The target was the HicB-like antitoxin of toxin-antitoxin system domain-containing protein, from bacteria.

Target sequence: MKYRVIIEQDEDGMYVVHCPSLPGCVSQGRTRDEARANIRDAIAGYLASLREHGEAVPPPIEEEIVEVGA

Starting nanobody, numbered sequentially: QVQLQESGGGLVAAGGSLRLSCAASGNFVRLMPMGWYRQAPGKERELVASIFSTIVTHYADSVKGRFTISRDNAKNTVYLAMASLKPEDTAVYYCAAAPGRPGFTNMLLAEFYDYWGQGTQVTVSS

Every structure and outcome here was computed, so talk of binding refers to predicted interface quality, untested by experiment.

## Design 1

The L31F+F104M variant showed essentially unchanged predicted binding. In CDR1, phenylalanine kept leucine's contact with target M14 and traded packing against target Q28 for a backbone hydrogen bond. In CDR3, F104 had lain against target V26 and hydrogen-bonded to its backbone, whereas methionine only grazed target A42. Gains and losses may have cancelled, and the starting sequence remained the template.

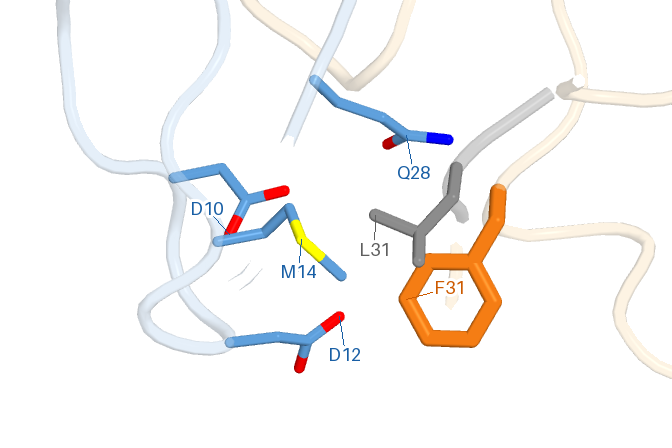
L31F near target D10, D12, M14 and Q28, with the old side chain in gray, the new one in orange and target residues in blue. Dashes in these pictures mark polar contacts in a single prediction; only those that persist from model to model count as bonds in the text.

## Design 2

If I had to sum up the prediction for N106E+M107E in a word, it would be worse. Binder N106 had rested on target Y46, while M107 had covered target G24 and V26 and made a backbone hydrogen bond to G24. The mutant could not be placed reliably. Adjacent negative charges may have suited this uncharged patch poorly, and neither was kept.

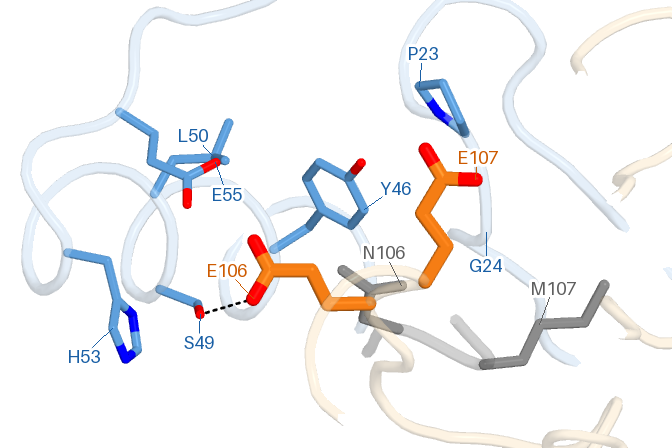
N106E+M107E, with target P23, G24, Y46 and neighboring residues.

## Design 3

With F104Y+M107Y, the binder likely ranked above the template. Position 104 gave up its contacts with the strand at target V26, and the tyrosine settled against the target helix at G45, Y46 and S49. Glycine leaves a helix surface open, which plausibly suited a flat ring. Binder Y107 preserved methionine's contacts.

Elsewhere, binder R30 gained a salt bridge to target D10 and contact against D12, binder M32 reached target Q28, and binder N106 left target Y46. The credit could not be divided, and both tyrosines entered the template.

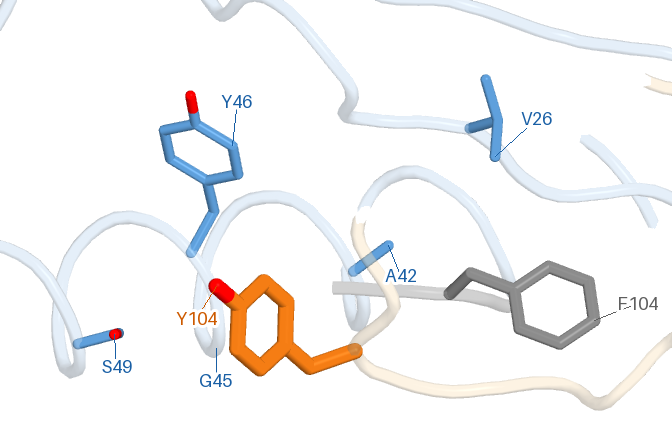
F104Y, with target V26, A42, G45, Y46 and S49.

## Design 4

The model suggested that G100R+R101Y left affinity far lower than before. In the template's CDR3, G100 had skimmed target Q28, and R101 had made a backbone hydrogen bond to it. No dependable arrangement emerged for the mutant. Replacing glycine may have crowded the loop or restricted its bend, though the tyrosine could also have contributed. The template stood.

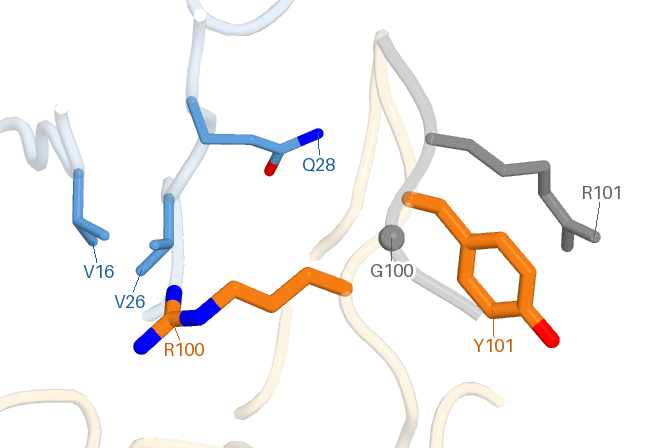
G100R+R101Y, with target V16, V26 and Q28.

## Design 5

According to the prediction, F52W+R101F made the binder much worse at holding the target. F52, in CDR2, had lain across target strand residues V16, V26 and S27, and binder R101 had bonded to target Q28. The mutant's position was too uncertain to read contacts from. Tryptophan may have been oversized, but this rejected pair also shared the loss of R101 with the previous design.

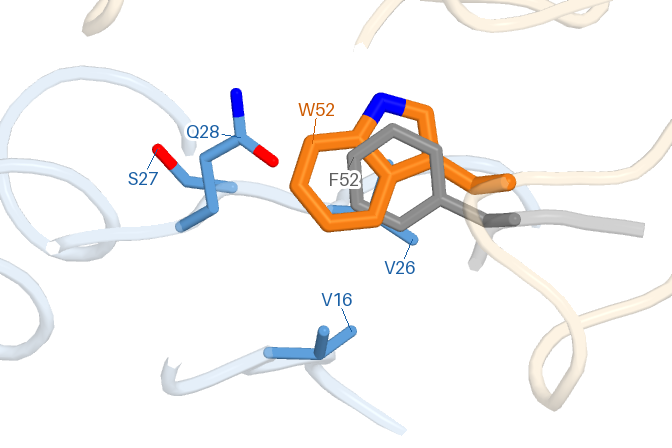
F52W, with target V16, V26, S27 and Q28.

## Design 6

The P33Q+Y107D variant was a keeper, predicted to bind the target better. Position 33, in CDR1, had no steady target contact with either residue. Aspartate at 107 lost the packing against target G24 but retained the backbone hydrogen bond to it and the contact with V26, which binder T105 now also touched.

The contacts did little to explain the gain, and removing proline may have acted indirectly. Still, a negative charge was tolerated at 107, so that alone seemed unlikely to explain Design 2. This became the template.

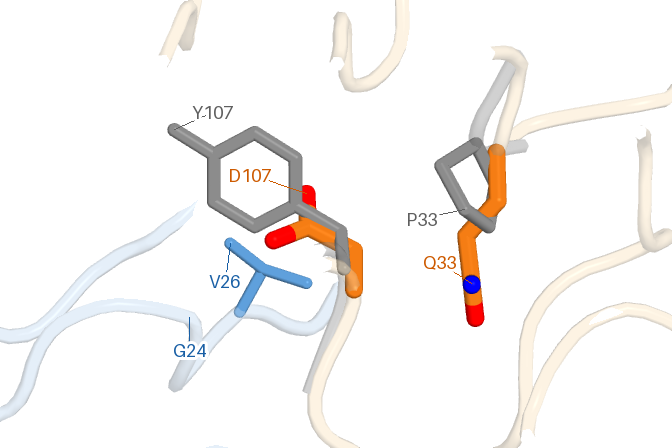
P33Q+Y107D, with target G24 and V26.

## Design 7

The S53T+P102V variant showed much poorer predicted binding. S53, in CDR2, had hydrogen-bonded to target D10; threonine lost that bond and leaned on target V16. In CDR3, P102 had only brushed target S27, N38 and D41, while valine sat against N38. Threonine's extra methyl group may have misdirected its hydroxyl, or the loop may have needed proline's rigidity. Both mutations were discarded.

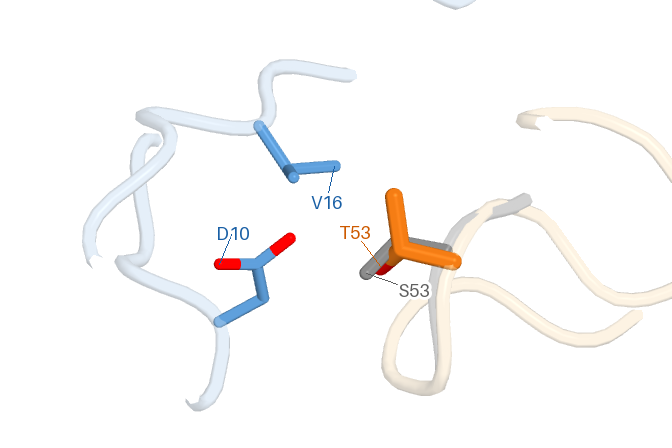
S53T, with target D10 and V16.

## Design 8

In a word, the forecast for R30K+I55Y was worse. Lysine in CDR1 preserved the salt bridges to target D10 and D12, though not arginine's packing against D12. In CDR2, I55 had nestled against target E8, D10 and V16, and tyrosine kept only E8 and V16. Binder S53 also lost its bond to D10, while binder N106 regained target Y46. A looser hold around D10 was a plausible cause, and the template stayed.

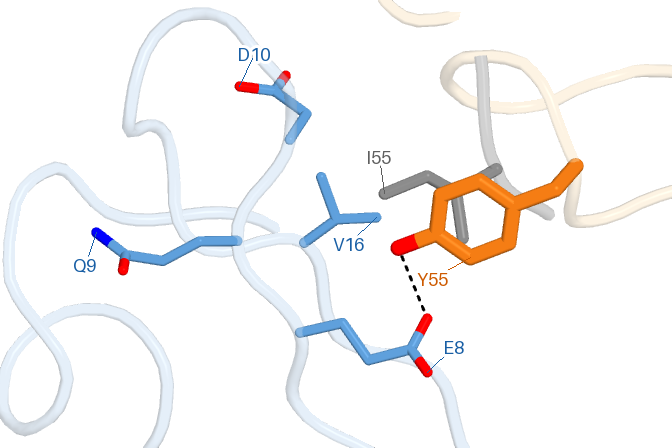
I55Y, with target E8, Q9, D10 and V16.

## Design 9

With F52P+S53F, the binder likely ranked far below the template. Binder F52 had spanned target V16, V26, S27 and Q28, and S53 had bonded to target D10. The model found no convincing placement for the mutant. The pair removed both a broad hydrophobic ring and a small hydrogen-bond donor, and proline may also have distorted CDR2. It went no further.

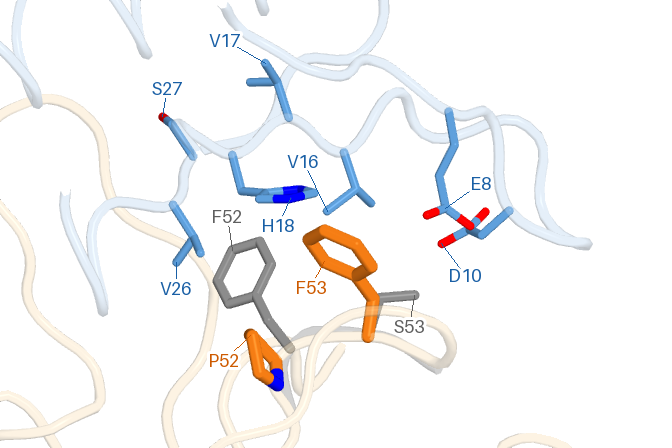
F52P+S53F, with target D10, V16, V26, S27 and neighboring residues.

## Design 10

The model suggested that G100L+N106S left affinity far below the template's. Binder G100 had sat lightly by target Q28, and N106 against target G24. With the mutant's placement unresolved, there were no new contacts to compare. As in Design 4, a large drop accompanied the loss of G100, hinting that CDR3 needed glycine there, although neither design isolated it. The pair was set aside.

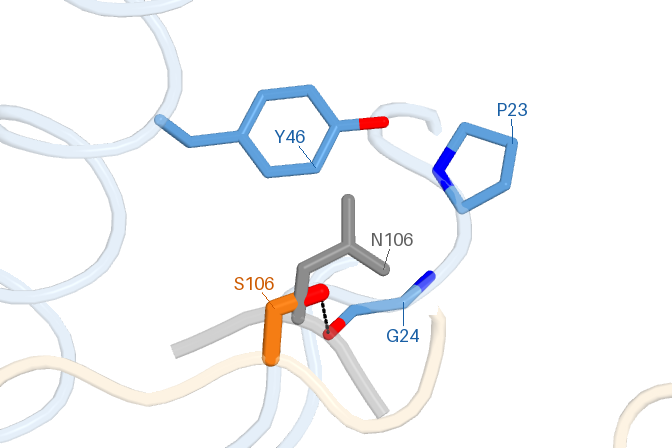
N106S, with target P23, G24 and Y46.

## Design 11

According to the prediction, Y104I+D107F made the binder about as good at holding the target as before. Isoleucine lost tyrosine's seat on target G45, Y46 and S49, and merely brushed A42. Phenylalanine at 107 kept the backbone bond to target G24 and the V26 contact, and added packing against G24. One ring may have compensated for the other, or the helix contact may have been dispensable. The template was unchanged.

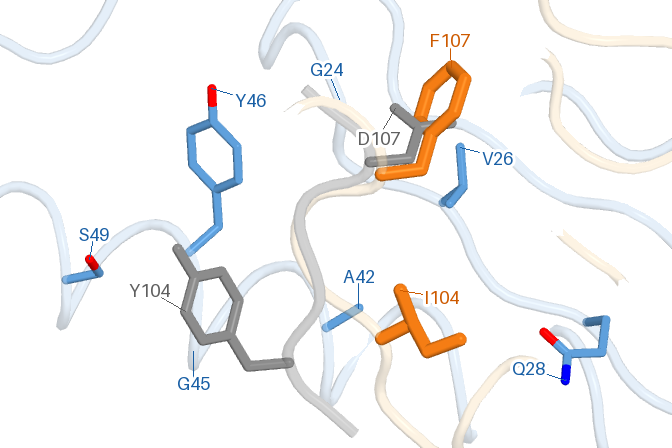
Y104I+D107F, with target G24, V26, G45, Y46, S49 and neighboring residues.

## Design 12

The G103F+L108T variant was one to drop, predicted to bind the target worse. In CDR3, position 103 went from grazing target D41 and A42 to grazing S27 and N38, so the ring gained little. L108 had rested on the target loop at P23 and G24, which the shorter, more polar threonine hardly reached.

Binder Y104 shifted from target S49 toward A42, binder V56 met target V26, and binder P102 made a backbone hydrogen bond to target N38. These additions apparently could not offset losing leucine's cover or glycine's flexibility.

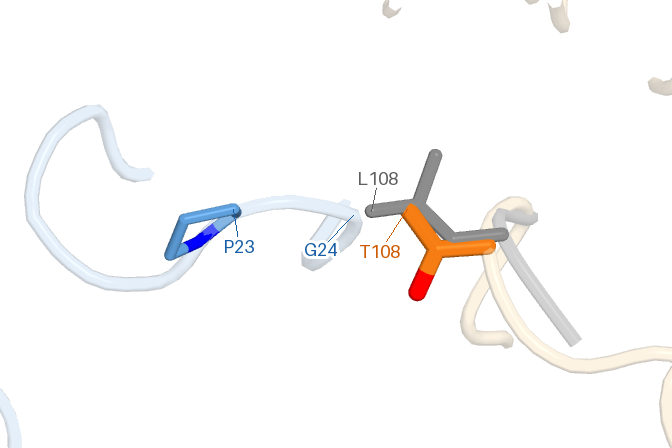
L108T, with target P23 and G24.

## Design 13

The I55H+P102H variant showed far poorer predicted binding. Binder I55 had fitted against target E8, D10 and V16, while P102 had lightly touched target S27, N38 and D41. The mutant yielded no trustworthy complex and was not kept. Both positions had also changed in earlier designs that fell, consistent with a preference for branched hydrophobic packing at 55, a rigid backbone at 102, or both.

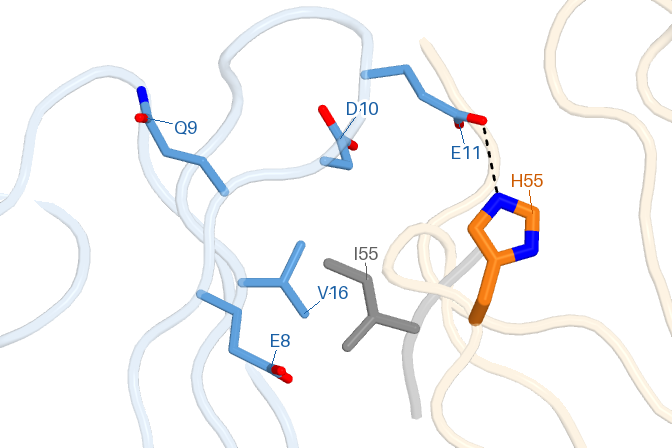
I55H, with target E8, Q9, D10, E11 and V16.

## Design 14

My word for the predicted effect of M32R+D107A would be neutral. In CDR1, M32 had leaned on target Q28; arginine kept that contact and added a hydrogen bond to Q28, contact with M14 and a salt bridge to D10. Binder R30 lost its own bridge to D10, so one arginine seemed to replace the other.

Alanine at 107 kept the backbone bond and sat against target G24 instead of V26. Binder F52 and T105 left target S27 and V26 respectively, while binder N106 reached target Y46. The template stayed.

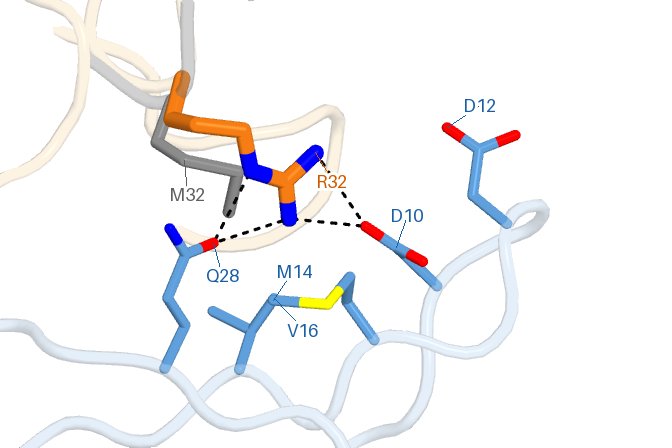
M32R, with target D10, D12, M14, V16 and Q28.

## Design 15

With T54N+D107Y, the binder likely ranked above the template. T54, in CDR2, had only skirted target D10 and E11, whereas asparagine lay against E11 and hydrogen-bonded to it, as suits an amide beside an acidic loop. Tyrosine at 107 kept the backbone bond and again covered both target G24 and V26.

Binder framework residue N73 gained a backbone hydrogen bond to E11, although its neighbor D72 brought a like charge close. Binder R101 regained its backbone bond to target Q28, which binder F52 left. Engaging E11 plausibly helped, but the tyrosine may have too. Both entered the template.

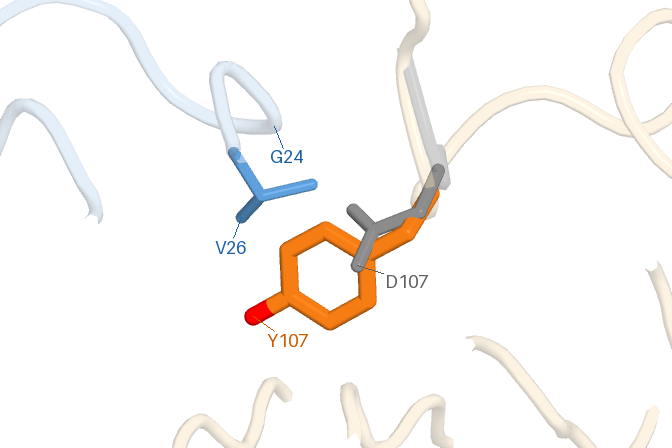
D107Y, with target G24 and V26.

## Design 16

The model suggested that Y104F+T105K left affinity much lower than before. Phenylalanine kept tyrosine's contacts with target G45, Y46 and S49. Binder T105 had sat against target V26, but lysine only brushed G24 and Y46, and binder N106 and Y107 both lost their packing against G24.

Binder F52 gained target Q28, V56 gained target V26, and the backbone bond to Q28 passed from binder R101 to G100. Lysine, long and charged beside a hydrophobic patch, was the likelier culprit, though it was never tried alone. Neither mutation was kept.

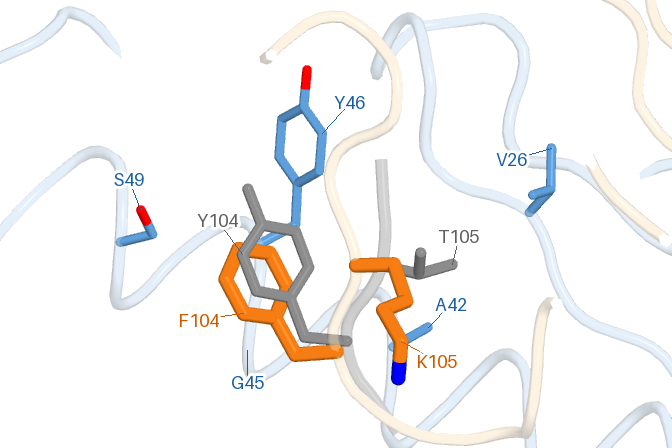
Y104F+T105K, with target V26, A42, G45, Y46 and S49.

## Design 17

According to the prediction, F28N+R30K made the binder no better or worse at holding the target. Binder position 28, in CDR1, made no steady contact either way. Lysine at 30 again preserved the salt bridges to target D10 and D12 while losing the packing against D12. Positive charge seemed sufficient there, pointing to I55Y as the likelier problem in Design 8. The template stood.

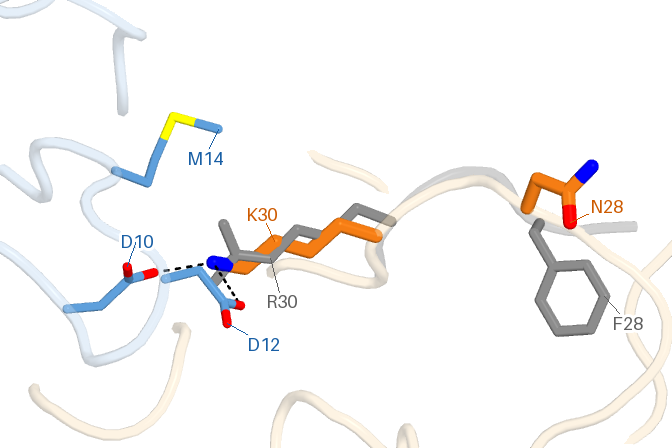
F28N+R30K, with target D10, D12 and M14.

## What the predictions favored

The best overall was Design 15, carrying P33Q+T54N+F104Y+M107Y relative to the start. It was predicted to bind far better than the starting nanobody, with moderate confidence in its interface.

Final sequence: QVQLQESGGGLVAAGGSLRLSCAASGNFVRLMQMGWYRQAPGKERELVASIFSNIVTHYADSVKGRFTISRDNAKNTVYLAMASLKPEDTAVYYCAAAPGRPGYTNYLLAEFYDYWGQGTQVTVSS

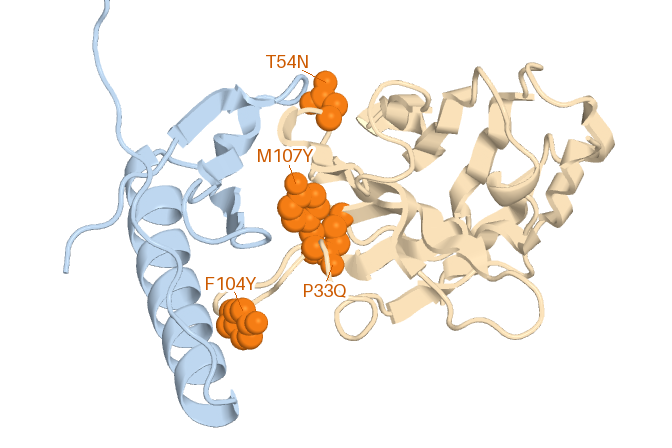
The whole final complex, with the target in pale blue, the binder in pale orange and side chains that differ from the start as orange spheres.

Because mutations came in pairs, these preferences remained inferences. Along the target's acidic stretch, the predictions favored a positive charge at binder position 30 for D10 and D12, a small hydrogen-bond donor at 53 for D10, and asparagine at 54 for E11. Over the strands around target V16 and V26, they favored phenylalanine at binder position 52, isoleucine at 55 and a compact, uncharged residue at 105.

At the target's P23 and G24 loop, they favored leucine at binder position 108 and a backbone hydrogen bond from 107, which survived with methionine, tyrosine, aspartate, phenylalanine and alanine. Tyrosine at binder position 104 suited the helix at target G45, Y46 and S49, though designs without that contact could hold level.

The changes to avoid, by these predictions, were replacing the binder's G100, R101, P102 or G103, enlarging the residues at 52, 53 or 55, and placing lysine at 105 or glutamates at both 106 and 107.